# Fitting a minibinder to a Moranbacteria RNA-binding protein

How does a binder cover a surface that mixes greasy side chains, small polar ones and charges of both signs? This site, on an RNA-binding protein from Candidatus Moranbacteria, centres on a helix that displays leucines, serines and an alanine. Arginines and a glutamate lie among and around them, and neighbouring strands add a proline and a methionine.

The target, possibly one domain of the full protein: MRTLKELLPKKNHPRAEALDEKTVFHIAKRIIVEEYGVRGGENIIPVLYRDKKLFLSPRSSLWASEILLQRESLCKRINGTLGTEAVQEIKMSRQ

The starting design, a 92-residue minibinder: SEMSEEEQDRIAEELARRLGVDPATVKYKFKRSELLSDEDKEEVLRFALESEDDESVEAIFVLILLAYQLIPRGENPELAEEVLDKVFRILQ

A model of the two together, with the target as the first chain:
């Protein structure tokens, strides 16, 4: 059982975990669920993190439009939670 | 040339009735989709053409709204028309 506090090391900034794909995906999923609920988490899937770009795969054009509408807010919230500017751009990915 | 807001609302309400979606929900989604830039609207339409399938009623509705919002502008009518062709084939 993990809390957000346990996923974000308090003592070490900057950190390798803030740039690690697994950590970025976990935090991104948490932020997406906070914004859109469980349904959003099921329909917007993090699939790649590379070169400070986070690629999200929407399951439909409905969710594609939501990603584009909210990408700046999602970036800001993800980075705020990670404590560093780990994600500079959100892009959509093909399935 | 630009399609009037009343014409857009009429089309959206007709589609909502055909697809069984509440008219208030239609207006909300219409207003929300208008917040997308034309470039972002085109990116959603391209995603729909490159993706294997957008068969949910909600996804089809969004695609129709975005295509109709772009057609009056005349900047990329082929993209919008291709998406409408795909979507109407699915609805058959």
């Amino acid at each position: 059982m993990r809390t957000l506090k346990e996923l974000l090391p308090k003592k070490n900034h900057p950190r390798a975990e803030a740039l690690d794909e697994k950590t970025v995906f976990h935090i991104a999923k948490r932020i997406i669920v906070e914004e859109y609920g469980v349904r959003g988490g099921e329909n917007i899937i993090p699939v790649l993190y590379r070169d400070k770009k986070l690629f999200l795969s929407p399951r439909s054009s409905l969710w594609a439009s939501e990603i584009l509408l909210q990408r700046e807010s999602l970036c800001k919230r993800i980075n705020g939670t990670l404590g560093t500017e780990a994600v500079q751009e959100i892009k959509m990915s093909r399935q | 040339s630009e399609m009037s807001e009343e014409e857009q609302d009429r089309i959206a309400e007709e589609l909502a009735r055909r697809l069984g979606v509440d008219p208030a929900t239609v207006k909300y989604k219409f207003k929300r989709s208008e917040l997308l830039s034309d470039e972002d609207k085109e990116e959603v339409l391209r995603f729909a053409l490159e993706s294997e399938d957008d068969e949910s009623v909600e996804a089809i509705f969004v695609l129709i709204l975005l295509a109709y919002q772009l057609i009056p502008r005349g900047e990329n009518p082929e993209l919008a028309e291709e998406v409408l062709d795909k979507v109407f084939r699915i609805l058959q």

All structures and binding changes here come from a model that predicts and scores the interface, and none from laboratory measurement. Each trial swaps one or more binder residues in the parent, the best design so far.

## 1. Ala59Gly

Ala59, in the binder's fourth helix, grazes target Ser60, Ser61 and Leu62. With glycine in its place, predicted affinity rises, and the variant becomes the parent.

Gly59 still brushes target Ser61 and Leu62. Binder Glu55 now meets target Ser61, while binder Phe47 trades target Ser61 and Ala64 for Ser93 and a backbone hydrogen bond to Arg94. Removing the methyl group may let the binder settle more comfortably.

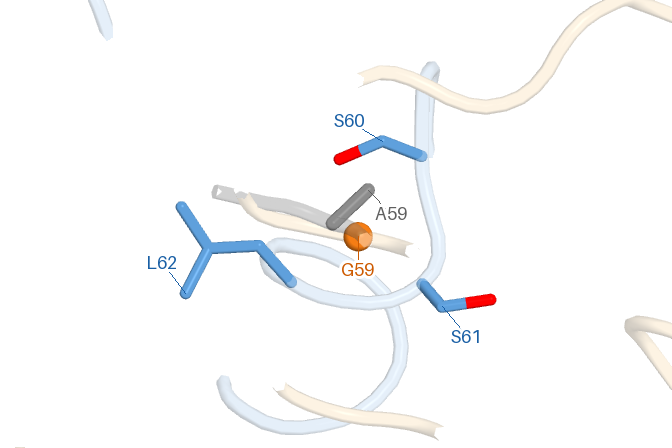
Ala59Gly beside target Ser60, Ser61 and Leu62, with the old side chain gray, the new one orange and target residues blue. Throughout, dashed lines are the polar contacts of just the one model drawn; the text follows the consensus of the predictions, so the two can differ.

## 2. Ala48Val

Ala48, in the binder's third helix, makes only glancing contact with target Ser61. Valine is expected to hurt, so alanine stays. The contacts are unchanged and do not explain the loss, though a side chain branched at its first carbon generally suits a helix poorly.

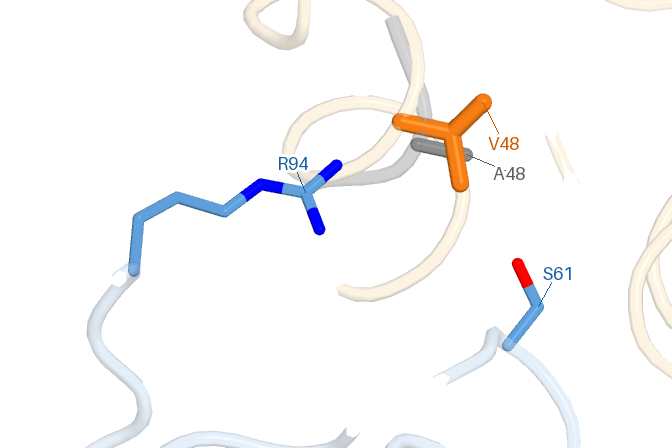
Ala48Val near target Ser61 and Arg94.

## 3. Glu50Lys

This swap reverses the charge of binder Glu50, which lies just within reach of target Arg94. Predicted affinity holds about level, and the parent is retained. Lysine finds no lasting partner on the target, which suggests that the glutamate's faint contact contributes little.

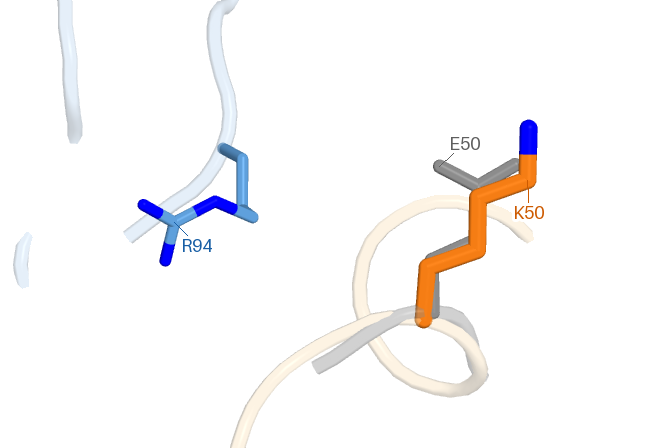
Glu50Lys with target Arg94.

## 4. Phe47Trp

From the binder's third helix, Phe47 rests against target Pro58, Met92, Ser93 and Arg94, with a backbone hydrogen bond to the last. Tryptophan scores about the same and is not adopted.

The larger ring keeps target Pro58 and Met92, adds Ser60, Ser61, Ala64 and Gln95, and hydrogen-bonds to the Ser93 backbone. It gives up target Arg94, so gains and losses may cancel.

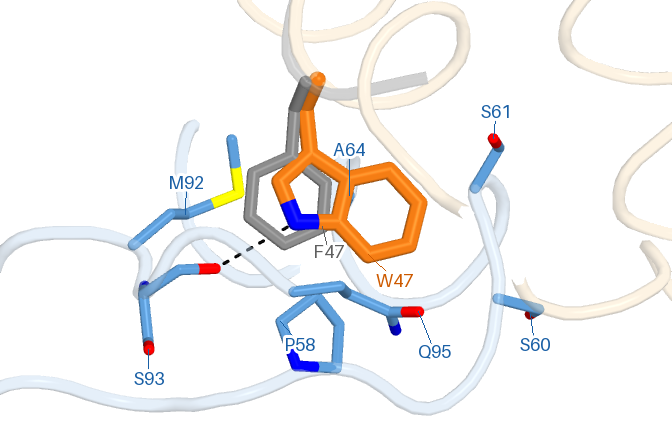
Phe47Trp among target Pro58, Ser61, Ala64, Met92 and Ser93.

## 5. Phe47Pro

Proline now replaces the same binder ring, which spans target Pro58 and Met92 through Arg94. Predicted affinity falls, and phenylalanine remains.

Of those target partners, proline touches only Arg94. Nearby, target Ser61 gains binder Val44 but loses its packing with binder Glu55. The missing aromatic surface is a likely cause, and proline may also strain the helix.

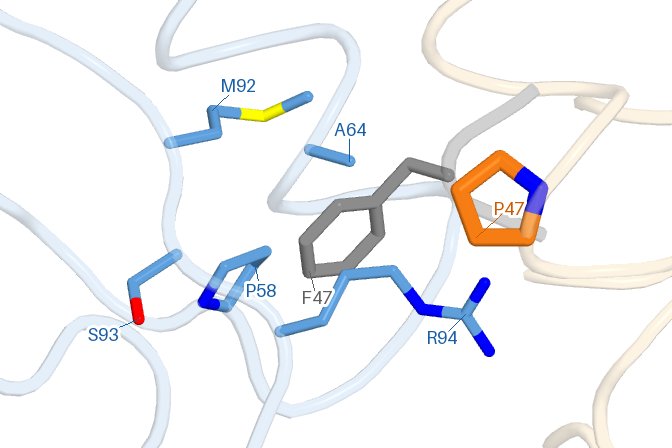
Phe47Pro with target Pro58, Ala64, Met92, Ser93 and Arg94.

## 6. Leu63Tyr

Leu63, in the binder's fourth helix, leans on target Ser61. The tyrosine variant is far inferior by the score and is discarded.

Tyrosine still meets target Ser61, but binder Phe47 shifts from target Ser93 and Arg94 toward Ser60, Ser61 and Ala64, and binder Val44 loses target Ala64. The bulky ring probably disturbs how the neighbouring helix sits.

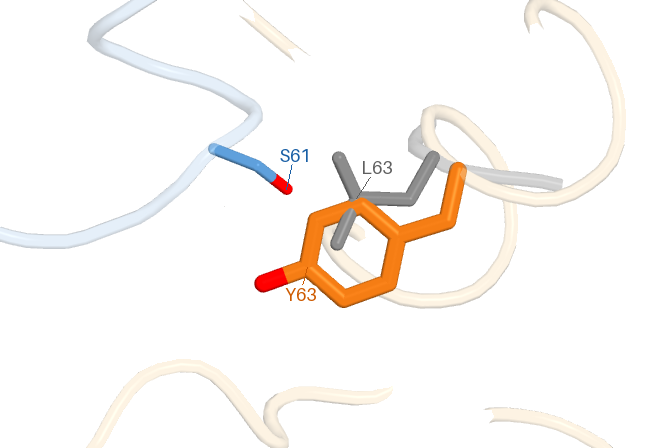
Leu63Tyr next to target Ser61.

## 7. Ser56Tyr

Ser56 sits in a binder loop, lightly touching target Ser60. Tyrosine lowers predicted affinity, so the parent stands. The ring makes no stable contact with the target, and the loop may simply accommodate a small polar residue better.

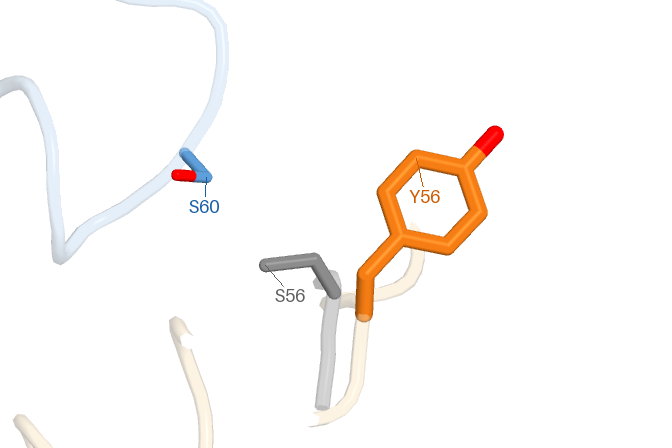
Ser56Tyr near target Ser60.

## 8. Phe61Met

Phe61 belongs to the binder's fourth helix and has no persistent contact with the target. Methionine is expected to help, and it is carried forward. It also stays clear of the target, so the contacts offer no explanation; an effect on the binder's own packing is possible.

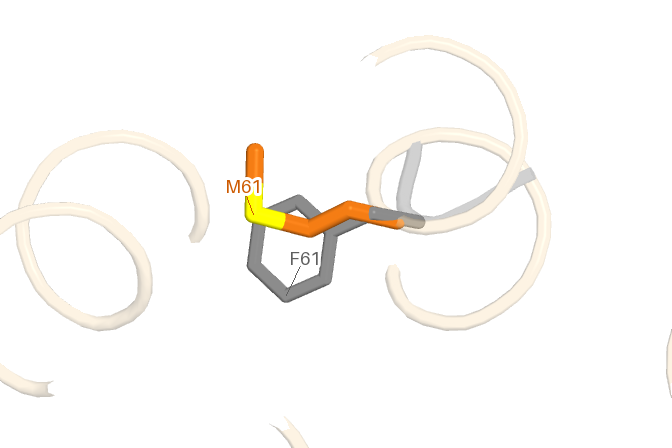
Phe61Met, with no target residue close enough to be drawn.

## 9. Met61Pro

Binder Met61, away from the target, is exchanged for proline. The score hardly moves, and the parent keeps methionine.

Proline does not reach the target either, although binder Glu58 gains hydrogen bonds to target Ser60 and Trp63. Since two such different residues fare alike, losing phenylalanine may matter more than what replaces it.

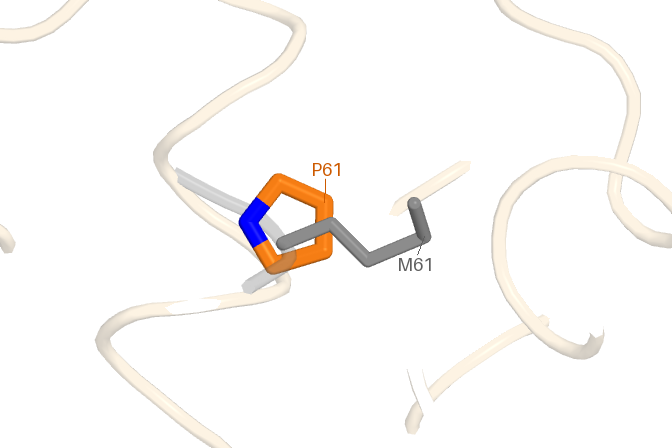
Met61Pro, with no target residue near enough to show.

## 10. Lys29Tyr/Val44Ile/Val62Ile

These swaps lie in the binder's second, third and fourth helices. Lys29 skims target Leu62 and Glu66, Val44 sits against target Ala64 and Ser65, and Val62 meets target Leu62. The combination is superior by the score and becomes the parent.

Tyr29 lies against target Leu62, Ile44 extends its reach to target Leu68, and Ile62 adds target Ser61. Fuller burial of the target helix plausibly accounts for the gain, but this trial cannot divide the credit.

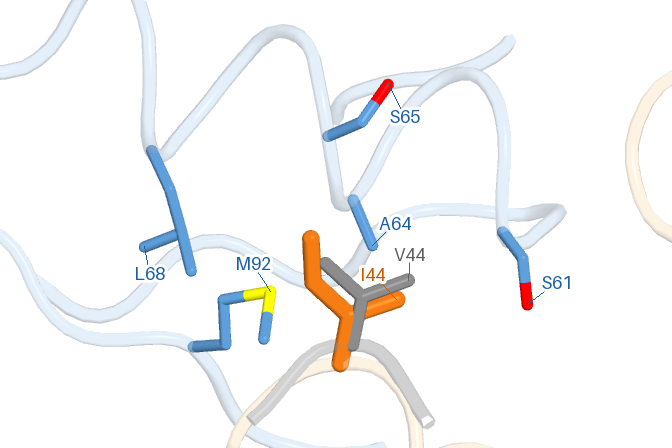
Val44Ile among target Ser61, Ala64, Ser65, Leu68 and Met92.

## 11. Gly59Leu

Binder Gly59 is in faint contact with target Ser60, Ser61 and Leu62. With leucine, predicted affinity falls steeply, and glycine is kept.

The model can no longer place the binder with confidence, so no new contacts can be read. Given that even alanine scores below glycine, there is probably too little room for a side chain.

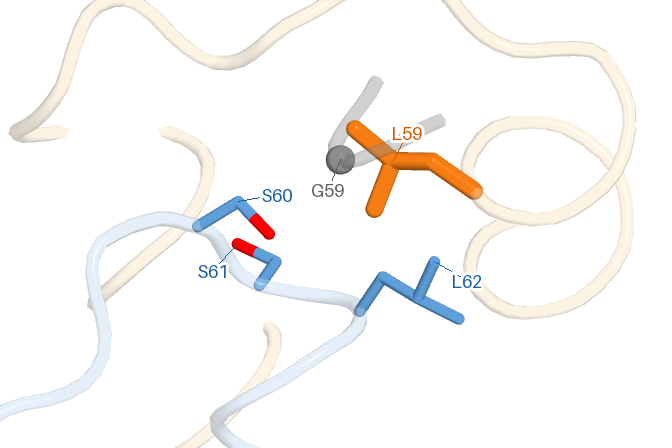
Gly59Leu beside target Ser60, Ser61 and Leu62.

## 12. Leu36Arg/Glu58Ile/Ile62Phe

Leu36, in a binder loop, covers target Leu68 and Leu69. Binder Glu58 forms a salt bridge with target Arg39 and touches target Leu62, while binder Ile62 contacts target Ser61 and Leu62. Together the swaps are expected to hurt badly, and none is kept.

Arg36 hydrogen-bonds to target Ser65 and retains Leu69 but leaves Leu68. Ile58 cannot form the salt bridge, and Phe62 exchanges target Ser61 for Ser65. Binder Arg32 also loses packing against target Glu66 and Leu69. Lost charge pairing, poorer leucine cover and crowding could each contribute.

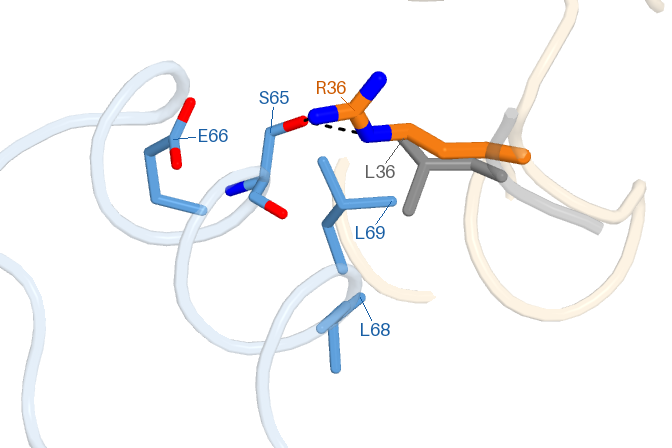
Leu36Arg with target Ser65, Glu66, Leu68 and Leu69.

## 13. Ile62Val

Binder Ile62, against target Ser61 and Leu62, returns to valine. Predicted affinity is essentially unchanged, and isoleucine stays. Valine reaches both of the same residues, which suggests that the gain in trial 10 owes more to Lys29Tyr, Val44Ile or both.

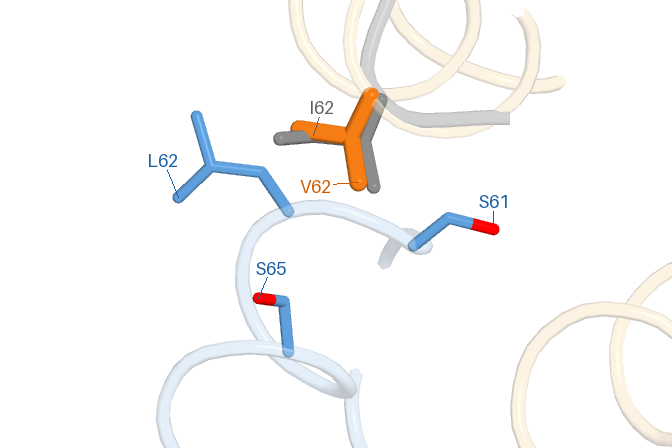
Ile62Val near target Ser61, Leu62 and Ser65.

## 14. Arg32His/Phe47Met/Gly59Asn

Arg32, in the binder's second helix, pairs its charge with target Glu66 and lies along target Leu69. Binder Phe47 covers target Pro58 and Met92 through Arg94, and Gly59 borders target Ser60 through Leu62. The variant is far inferior by the score, leaving the parent in place.

His32 only grazes the arginine's partners, and Met47 keeps just target Pro58 and Met92. Asn59 hydrogen-bonds to the backbone of target Ser61, while binder Glu55 loses its hydrogen bonds to that serine. Crowding at binder position 59 would fit the earlier trials, but no single swap can be blamed.

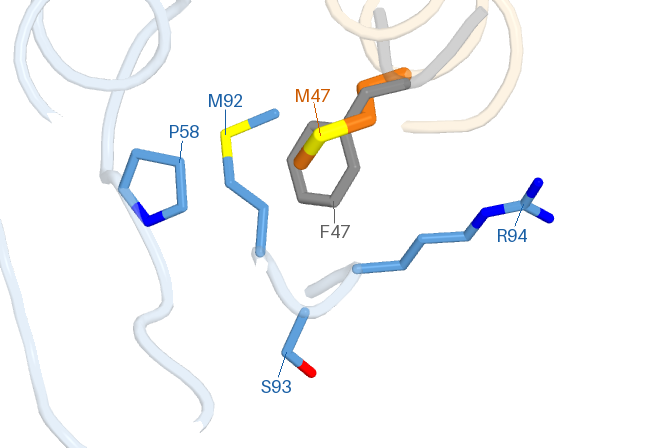
Phe47Met with target Pro58, Met92, Ser93 and Arg94.

## 15. Arg32Ile

Here binder Arg32, the partner of target Glu66 and Leu69, changes alone. Predicted affinity falls, so arginine is retained. Isoleucine scarcely reaches target Leu69 and forms no salt bridge, so the position probably benefits from both length and positive charge.

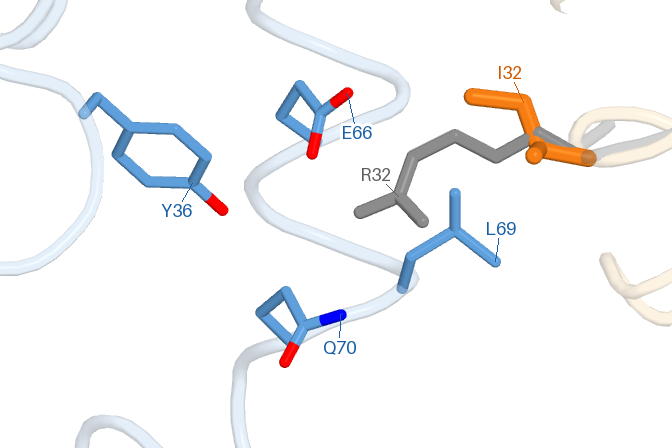
Arg32Ile near target Tyr36, Glu66, Leu69 and Gln70.

## 16. Ala48Glu

Binder Ala48 now sits at the fringe of target Ser61 and Arg94. Glutamate makes little difference to the score and is not taken up.

Its contacts remain marginal, with no salt bridge to target Arg94, though binder Glu55 picks up target Ser60. Tolerance of this longer side chain suggests that valine's drawback is its branching more than its size.

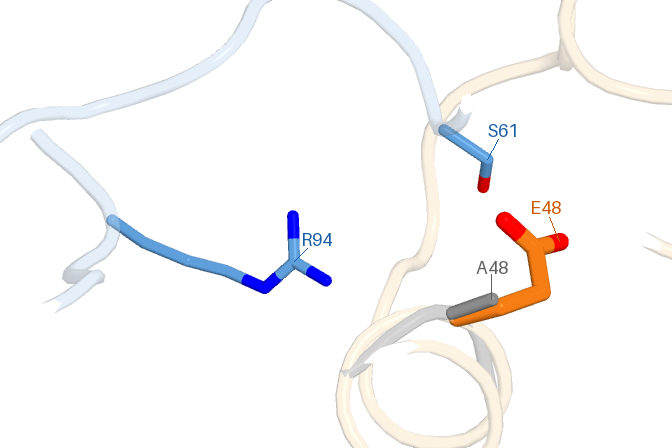
Ala48Glu near target Ser61 and Arg94.

## The resulting design

The best design is the one made in trial 10, carrying Lys29Tyr/Val44Ile/Ala59Gly/Phe61Met/Val62Ile. It is far superior to the start by the score, and its interface is predicted with confidence.

Its sequence: SEMSEEEQDRIAEELARRLGVDPATVKYYFKRSELLSDEDKEEILRFALESEDDESVEGIMILILLAYQLIPRGENPELAEEVLDKVFRILQ

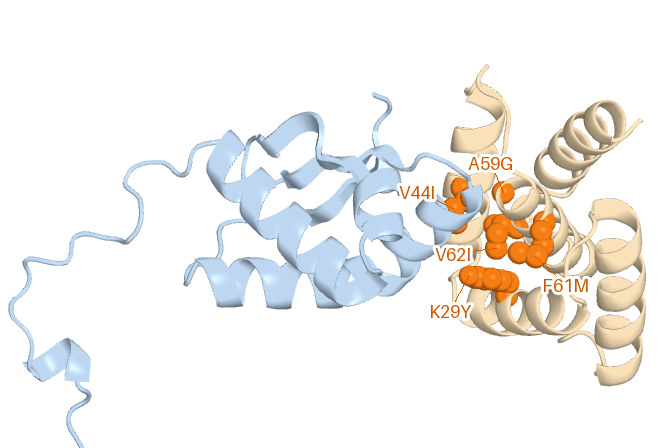
The final complex, with the target pale blue, the binder pale orange and side chains that differ from the start as orange spheres.

## What this target wants from a binder

The predictions favor hydrophobic cover along the target helix: binder Tyr29 and Ile62 (or valine) on target Leu62, Ile44 on target Ala64, Ser65 and Leu68, and Leu36 on target Leu68 and Leu69. At binder position 47 they favor an aromatic ring, phenylalanine or tryptophan, over target Pro58 and Met92.

Salt bridges flank this patch, joining binder Arg32, Asp40 and Glu58 to target Glu66, Arg71 and Arg39 respectively, though only Arg32 is tested alone. Around target Ser61, the preferred arrangement has binder Gly59 leaving room, Leu63 packing and Glu55 supplying hydrogen bonds.

On the binder, the predictions argue most strongly against bulk at position 59 and tyrosine at 63. They also disfavor isoleucine at 32, proline at 47, valine at 48, tyrosine at 56 and phenylalanine at 61.